# Shaping a minibinder against an ABC transporter ATP-binding protein

The starting design is a 68-residue minibinder that lays its first strand along a strand of its target, an ABC transporter ATP-binding protein from Actinomycetes. The target sequence may cover just one domain.

Target: MRDIDGDELMSRLSIVFQDVYLFEGTIEDNVRLGRPDATKEEVRRAATAARLDEVVARLPQGWDTEVGEGGAALSGGERQRVSIARALLKDAPVLLLDEATSALDPESEQAVQEGLDRLMRGRTVVMVAHRLHTVRDADTIAFLEDGRIVESGTHQELLERDGKYAAFWKIATHQPA

Starting binder: PHRRVLIVLMMDDGSHGVGPLDPRELPPEFREALLEMVERRAGRRMEVTEEPADDPDRVYLVVRPVRR

The predicted pose of the binder on its target:
């Protein structure tokens, strides 16, 4: 486990949590967690792709702004941009995403979505979804009962089967399938 | 081009299913990361198990509450 290339093994997975936690340190430190040996130029490129540069530009201490406990308070959308920049910098082939809530102001929501779109390109993305419209649009839906997969398929396939997923959907949306 | 695998939440006990996946293509830390993500969202202890998929080279990873 303490073998060589522990950093290389970790570089194969990027994670974006719903609630982003920033560590004590600067904004640059938090982005650099994605790849500790990244150059300043690489950090700035990743940040620009996440539209984090716009957040930094309005802060008096810029990239050296201290964040985390006791530091500057960043909004949810601003914290998300840090997390997206970190993931872009890491550039891992597999991305694990927790679907963010929609509790962002409209400007932040647009910026975060653009960053996520860039982040997802060219990668295998696994998204933990928890909103009904996201489930509807999924490539594959797995319906679980008692921790077991009892049905799987697209939304339309599962509705046409008129089974447990269709019954759940009807109740959850108050409409016939 | 990019690929997406979406996970469906079915909410009777907070369990999640991910898949179908070839587990050999996942980074070694993936299971622990998935578990942590779901535990943070659920606010309770969870465990990861594998369920067979129709394709014998693939599985579902199922994250479910720890039983007592």
């Amino acid at each position: 486990m303490r073998d060589i290339d522990g950093d290389e093994l970790m570089s194969r997975l990027s994670i974006v949590f719903q609630d982003v936690y920033l560590f004590e340190g600067t904004i640059e430190d938090n982005v650099r967690l994605g790849r500790p040996d990244a150059t300043k130029e690489e950090v700035r490129r990743a940040a620009t792709a996440a539209r984090l540069d716009e957040v930094v530009a309005r802060l008096p201490q810029g990239w050296d702004t201290e964040v985390g406990e006791g530091g500057a308070a960043l909004s949810g959308g601003e914290r998300q941009r840090v997390s997206i920049a970190r993931a872009l910098l890491k550039d891992a082939p597999v991305l694990l995403l927790d679907e963010a809530t929609s509790a962002l102001d409209p400007e932040s929501e647009q910026a975060v979505q653009e960053g996520l779109d860039r982040l997802m390109r060219g990668r295998t993305v696994v998204m933990v979804a928890h909103r009904l419209h996201t489930v509807r649009d999924a490539d594959t839906i797995a319906f679980l009962e008692d921790g077991r997969i009892v049905e799987s398929g697209t939304h339309q396939e599962l509705l046409e089967r008129d089974g447990k997923y269709a019954a759940f959907w009807k109740i959850a949306t108050h409409q016939p399938a | 081009p990019h690929r997406r695998v979406l996970i469906v939440l079915m909410m009777d006990d907070g369990s999640h299913g991910v898949g179908p996946l070839d587990p050999r293509e996942l980074p070694p830390e993936f299971r622990e990361a998935l578990l942590e993500m779901v535990e943070r969202r659920a606010g309770r202890r969870m465990e990861v198990t594998e369920e067979p998929a129709d394709d014998p080279d693939r599985v579902y990873l199922v994250v479910r509450p720890v039983r007592r």

All structures and changes in binding described here are computed, and none is measured.

The binder's first strand hydrogen-bonds to the backbone of target Val125, Met127 and Ala129. Its helix covers a largely hydrophobic patch including target Leu13, Ile15, Phe17 and Leu96, while its fourth strand lies against target Ala142, Leu144 and Ile149. Each step makes replacements in the current lead, the best binder so far, and is compared with it.

## 1. Positions 2, 33 and 37

What happens when His2 goes to Arg, Ala33 to Gln and Met37 to Arg? His2 touches target Gly122, Ala33 rests on target Ile15, and Met37 nestles among target Phe17, Leu96, Leu97, Asp98 and Val128.

Predicted affinity falls, and the starting design stays. No reliable binding arrangement emerges. A charge in Met37's mostly greasy site is a plausible cause, though the replacements are not tested separately.

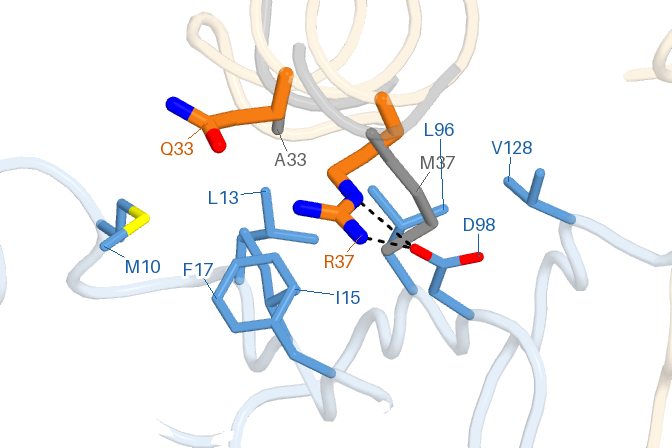
Met37 to Arg and Ala33 to Gln near target Ile15, Phe17 and Leu96, with old side chains gray, new ones orange and target residues blue. Only one of the repeated predictions is pictured each time, with dashes for its possible hydrogen bonds; some don't hold up in repeat predictions, and the text doesn't count them.

## 2. Positions 3, 5 and 16

How does the binder fare with Arg3 to Met, Val5 to Ile and His16 to Leu? Arg3 pairs through its backbone with target Val125, and Val5 with target Val125 and Met127. His16 grazes target Val128 and Leu144.

Predicted affinity is much higher, and this becomes the current lead. The binder shifts: Met3 meets target Arg121, Ile5 hydrogen-bonds to target Asp139, and Leu16 rests on target Val128. Binder Arg4 and Leu6 now pair with target Val125. The realigned strand may fit better, but no single replacement can be credited.

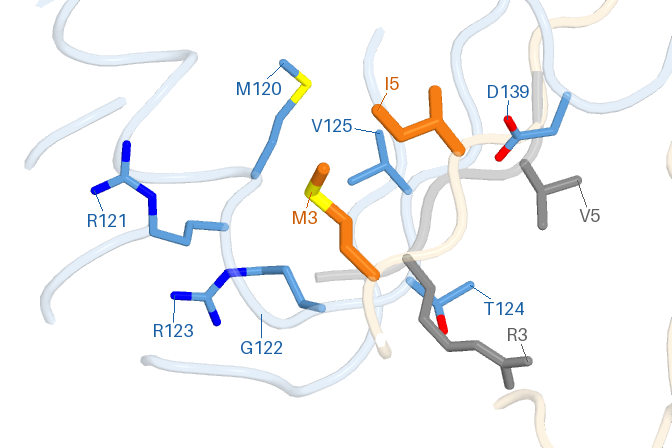
Arg3 to Met and Val5 to Ile near target Arg121, Val125 and Asp139.

## 3. Position 10

What does Met10 to Gln do? The binder's methionine lies against target Val128 and His130 and forms a backbone hydrogen bond with target Ala129.

The replacement is strongly disfavored by the calculation and is dropped. Gln10 keeps no stable contact, and binder Leu6 and Val8 lose backbone bonds to the target. The nonpolar methionine probably anchors the end of the paired strand in a way that a polar amide cannot.

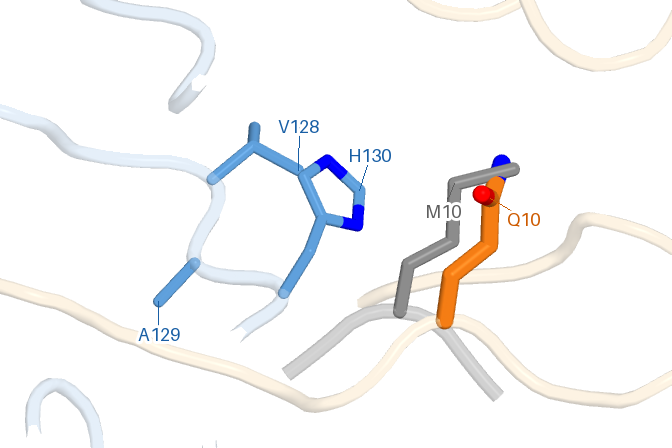
Met10 to Gln beside target Val128, Ala129 and His130.

## 4. Positions 16 and 34

What follows from Leu16 to Ser with Leu34 to Glu? Leu16 sits on target Val128, and Leu34 on target Leu96.

The pair is predicted to impair binding severely, so the lead is unchanged. The binder cannot be placed with confidence. Both replacements put polar groups against hydrocarbon, and burying the glutamate's charge could be especially costly.

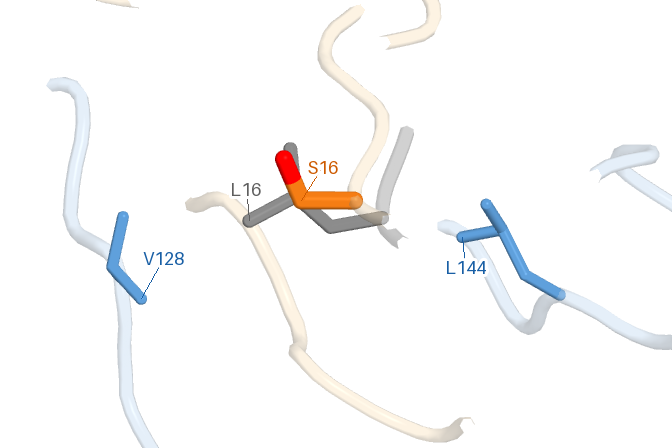
Leu16 to Ser near target Val128 and Leu144.

## 5. Positions 9, 20 and 51

Where do Leu9 to Ile, Pro20 to Asn and Glu51 to Leu take the design? Binder Leu9 reaches target Leu132, Val135 and Phe168. Pro20 touches target Thr140, and Glu51 skims target Gly147, Arg148 and Ile149.

Predicted affinity drops sharply, and the set is discarded. Ile9 contacts target Phe143 instead, Asn20 stays on target Thr140, and Leu51 meets target Ile149. Binder Val8, Met10 and Met11 all lose contacts, suggesting that isoleucine's branch near the backbone disturbs this stretch, although the other replacements may contribute.

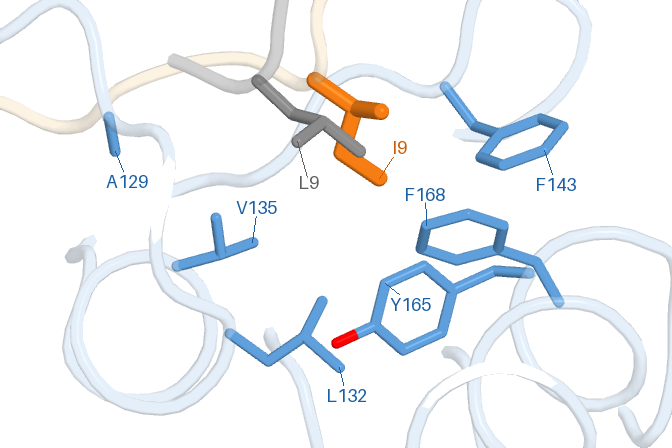
Leu9 to Ile among target Leu132, Val135, Phe143 and Phe168.

## 6. Position 64

What is the effect of reversing a charge with Arg64 to Glu? The arginine hydrogen-bonds to the backbone of target Gly147.

Predicted affinity is lower, so Arg64 stays. Glu64 only brushes the glycine, and new contacts between binder Glu51 and target Ile149 do not compensate. A likely reason is that arginine can donate a hydrogen bond to a backbone carbonyl, whereas charged glutamate cannot.

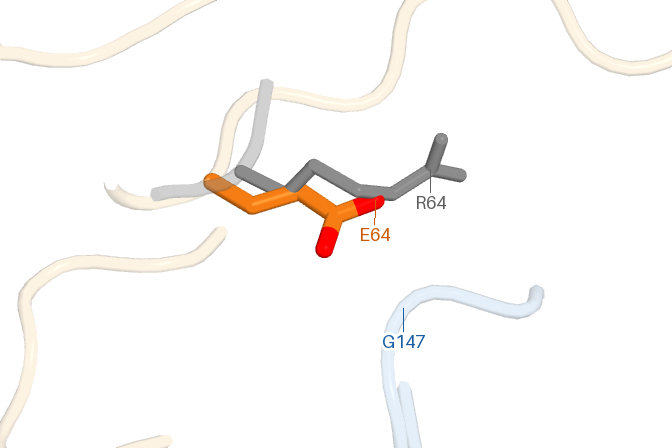
Arg64 to Glu beside target Gly147.

## 7. Positions 7 and 64

How do Ile7 to Tyr and Arg64 to Tyr compare with the lead? Ile7 lies against target Thr134, Val135 and Ala138, and Arg64 bonds to target Gly147.

The calculation disfavors the pair, and neither is kept. Tyr7 trades target Val135 for Met127, while Tyr64 touches target Gly147 without a hydrogen bond. Losing that bond again may explain the result, as may crowding at position 7.

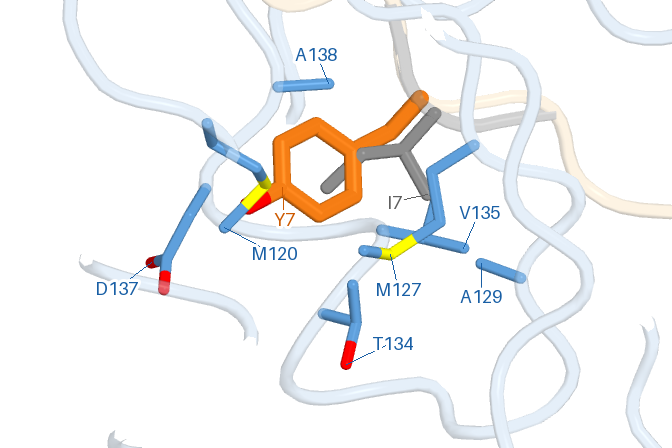
Ile7 to Tyr among target Met127, Thr134, Val135 and Ala138.

## 8. Positions 51 and 60

What comes of Glu51 to Leu with Tyr60 to Asn? Glu51 has only glancing contacts around target Arg148. Tyr60 covers target Ala142 and Ile149 and hydrogen-bonds to target Ser152.

Predicted affinity is far lower, and the lead holds. Leu51 scarcely reaches target Gly147, and Asn60 retains only target Ile149. Asparagine is probably too short to supply tyrosine's packing and hydrogen bond, though Leu51 has now appeared in two disfavored sets and may share the blame.

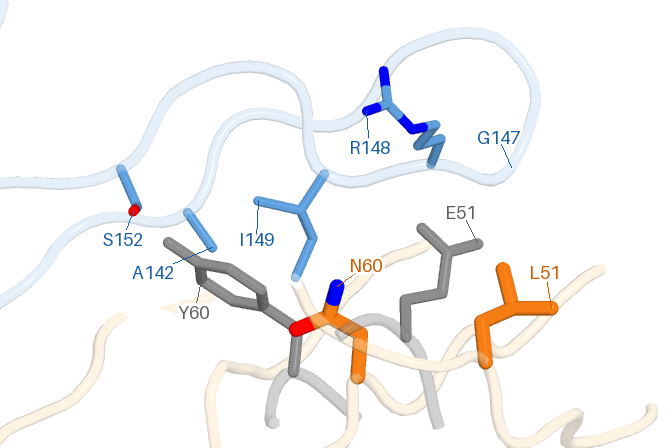
Tyr60 to Asn and Glu51 to Leu near target Ala142, Gly147, Ile149 and Ser152.

## 9. Position 6

What happens with Leu6 to Tyr? The leucine rests on target Val126, and its backbone pairs with target Val125 and Met127.

The replacement is predicted to improve binding and joins the current lead. Tyr6 has the same partners, so the contacts do not explain the gain. Tyrosine generally suits strands, and its broad ring may cover this surface better.

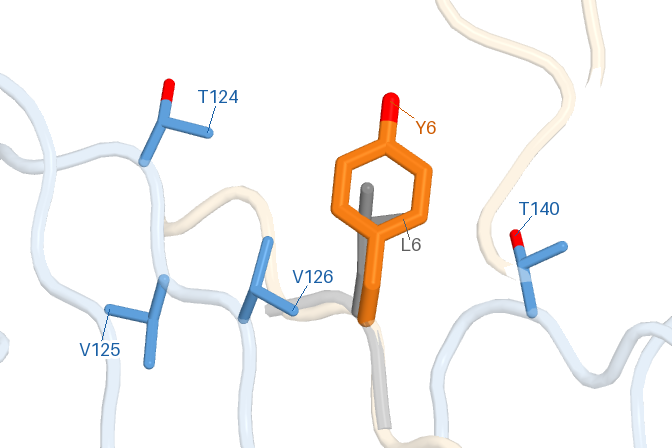
Leu6 to Tyr near target Thr124, Val125, Val126 and Thr140.

## 10. Positions 32 and 33

How does the helix respond to Glu32 to Trp and Ala33 to Met? Glu32 has no lasting contact with the target, while Ala33 sits on target Ile15.

Predicted affinity falls, and both are set aside. Trp32 finds no stable partner, and Met33 spreads across target Leu13, Ile15 and Phe17. Touching more need not mean fitting better: the longer side chain may keep the helix from settling closely.

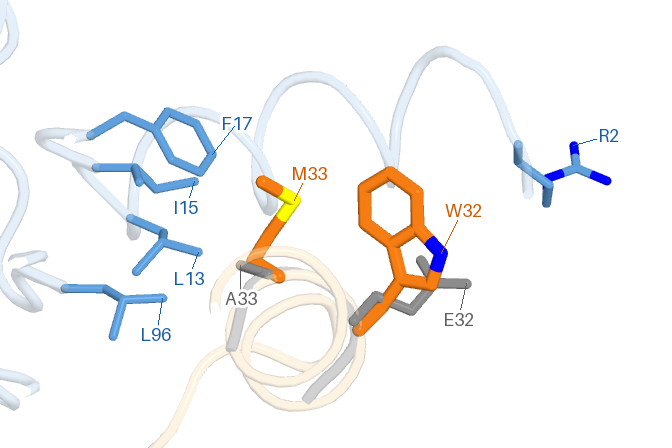
Ala33 to Met and Glu32 to Trp, with target Leu13, Ile15 and Phe17.

## 11. Position 2

What does His2 to Pro change? This histidine, near the start of the binder, only grazes target Gly122.

Predicted affinity is essentially unchanged, and the lead keeps His2. Pro2 makes no persistent contact, while binder Glu29 picks up target Leu9. Position 2 appears to contribute little.

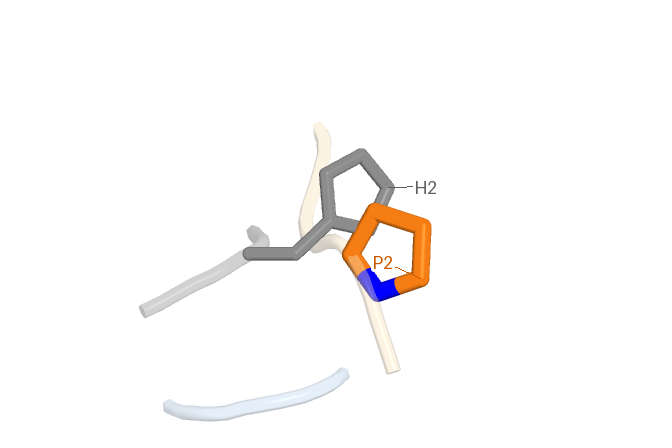
His2 to Pro, with no target residue near enough to be drawn.

## 12. Positions 16, 19 and 30

What results from Leu16 to Phe, Gly19 to Arg and Phe30 to Met? Leu16 touches target Val128, and Gly19 lies lightly against target Thr140, Ala142 and Ser152. Phe30 fits among target Leu13, Val94, Leu96 and Val126.

The calculation heavily disfavors this set, leaving the lead in place. It yields no dependable complex. Added bulk at 16 or 19, or the loss of the ring at 30, could each be responsible.

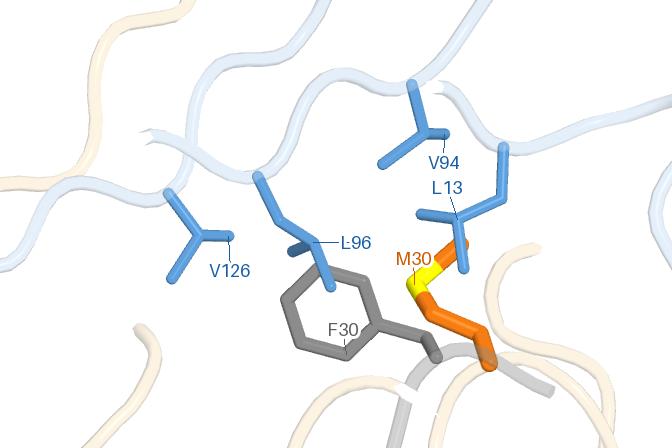
Phe30 to Met among target Leu13, Val94, Leu96 and Val126.

## 13. Position 32

How does Glu32 to Gln fare? The glutamate has no regular partner on the target.

Predicted affinity stays about level, and Glu32 remains. Gln32 is just as detached, so the charge here seems unimportant.

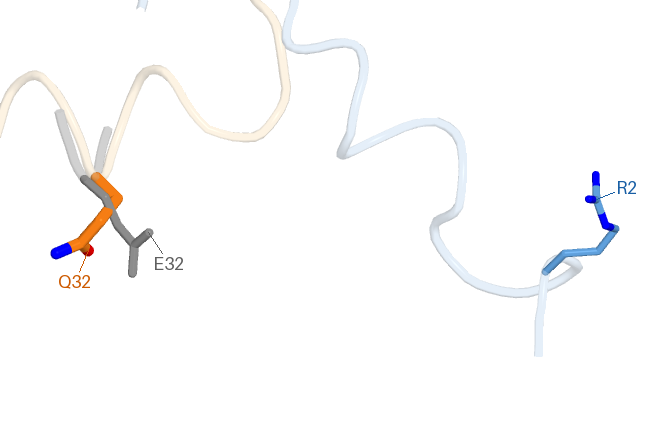
Glu32 to Gln, with target Arg2.

## 14. Position 17

What does adding a methyl group, Gly17 to Ala, do? The binder's glycine makes faint contact with target Ala142, Leu144 and Ile149.

Predicted affinity falls steeply, so glycine is retained. Ala17 presses on target Leu144 and Ile149, while binder Tyr60 loses its packing on target Ser152 and binder Val62 leaves target Ile149. The methyl probably acts as a wedge between closely fitted surfaces.

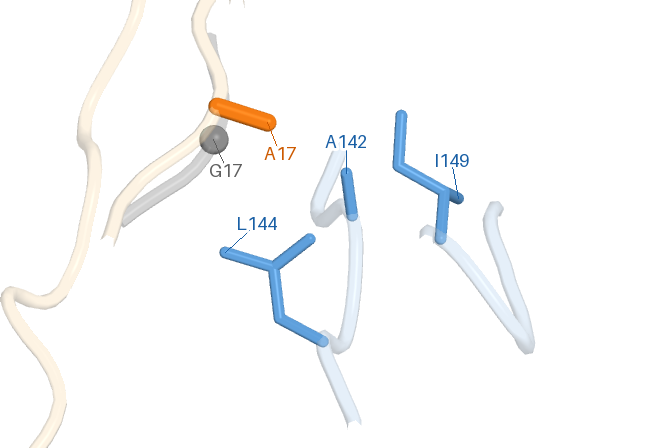
Gly17 to Ala beside target Ala142, Leu144 and Ile149.

## 15. Position 33

What is the outcome of Ala33 to Phe by itself? The alanine lies on target Ile15.

This is predicted to impair binding greatly and is not adopted. Phe33 adds target Leu13, and binder Tyr6 gains target Thr124. Every larger residue tried at 33 belongs to a disfavored design, and this isolated replacement suggests that the helix has little room there.

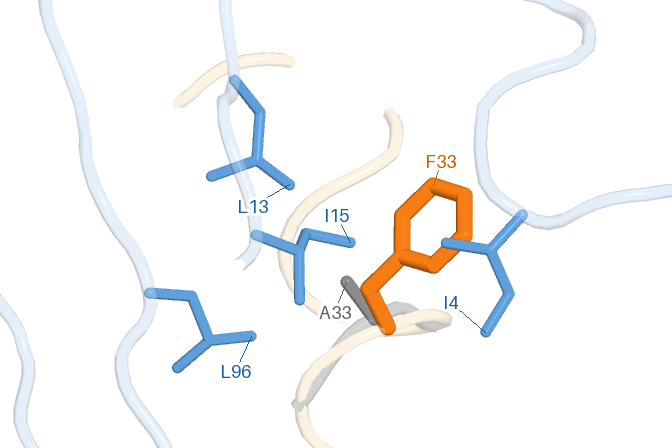
Ala33 to Phe near target Leu13, Ile15 and Leu96.

## 16. Positions 7 and 16

Where do Ile7 to Ala and Leu16 to Ala leave the binder? Ile7 now contacts target Thr134 and Ala138, and Leu16 contacts target Val128.

Predicted affinity rises, giving a new current lead. Ala16 hardly touches target Leu144, but Ala7 and Ile5 gain backbone bonds with target Thr140, and Arg4 gains one with target Arg123. Less bulk may let the first strand settle between target strands, though the two replacements cannot be separated. The tolerance of alanine at 16 also casts more suspicion on Glu34 in step 4.

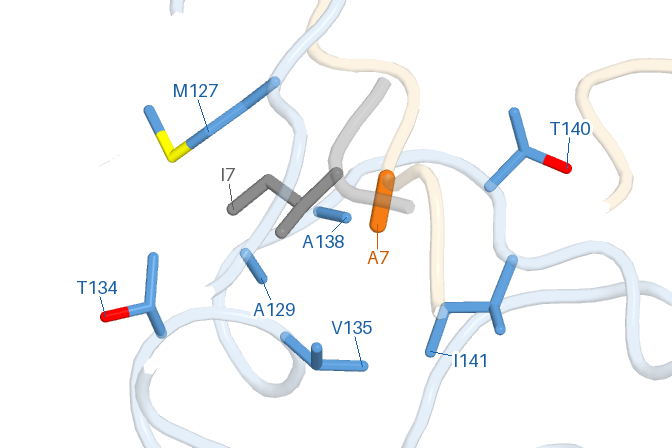
Ile7 to Ala near target Thr134, Ala138 and Thr140.

## 17. Positions 5, 6 and 41

What about Ile5 to Ala, Tyr6 to Ala and Arg41 to Pro? Ile5 rests on target Ala138 and bonds to target Asp139 and Thr140. Tyr6 covers target Thr124, Val126 and Thr140 while pairing with target Val125 and Met127. Arg41 touches target Val128, forms a salt bridge with target Asp98 and bonds to the backbone of target Glu99.

Predicted affinity is much lower, and the replacements are rejected. Both alanines keep only marginal contacts, Pro41 touches just target His130, and binder Leu9 loses target Phe143 and Phe168. Weaker strand packing, the missing salt bridge and proline's strain on a helix may all contribute.

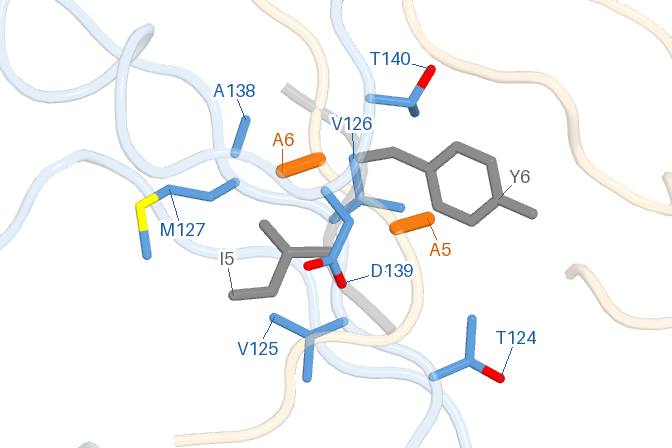
Ile5 to Ala and Tyr6 to Ala near target Val125, Val126, Asp139 and Thr140.

## The resulting design

The best design comes from step 16. Relative to the start it carries Arg3 to Met, Val5 to Ile, Leu6 to Tyr, Ile7 to Ala and His16 to Ala. Its predicted affinity is far higher, and its interface is modelled with confidence.

Final binder: PHMRIYAVLMMDDGSAGVGPLDPRELPPEFREALLEMVERRAGRRMEVTEEPADDPDRVYLVVRPVRR

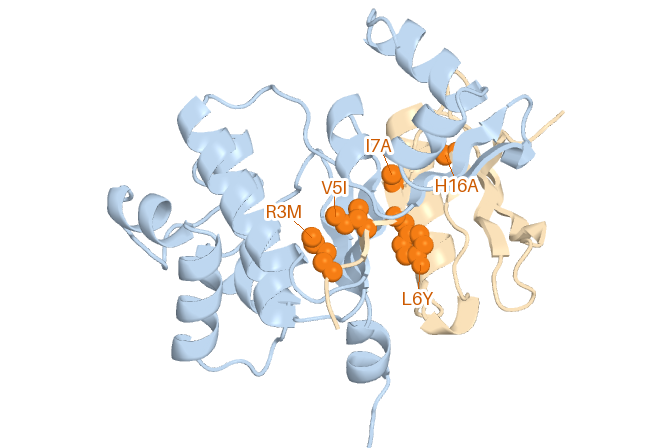
The final complex, with the target pale blue, the binder pale orange and side chains that differ from the start as orange spheres.

## What this target wants

The predictions favor a binder strand, positions 4 to 8, that pairs with target Arg123 to Ala129 on one side and Asp139 and Thr140 on the other. They favor tyrosine at 6 and, as parts of combined replacements, Met3, Ile5 and small residues at 7 and 16. Just beyond the strand, nonpolar Leu9 and Met11 meet target Phe143 and Phe168, and Met10 covers target Val128.

On the helix, the favored designs keep hydrophobic Phe30, Leu34 and Met37 around target Leu96, with Arg41 reaching target Asp98. On the fourth strand they keep Tyr60 and Arg64, which can hydrogen-bond to target Ser152 and Gly147. Of these, only Arg64 is tested alone.

The calculations argue against enlarging Gly17 or Ala33, making position 10 polar, or placing an acid at 64. Charges in the helix's hydrophobic face also look unfavorable, while positions 2 and 32 appear more forgiving. Overall, the predictions favor close fit and intact backbone pairing over extra side-chain contact.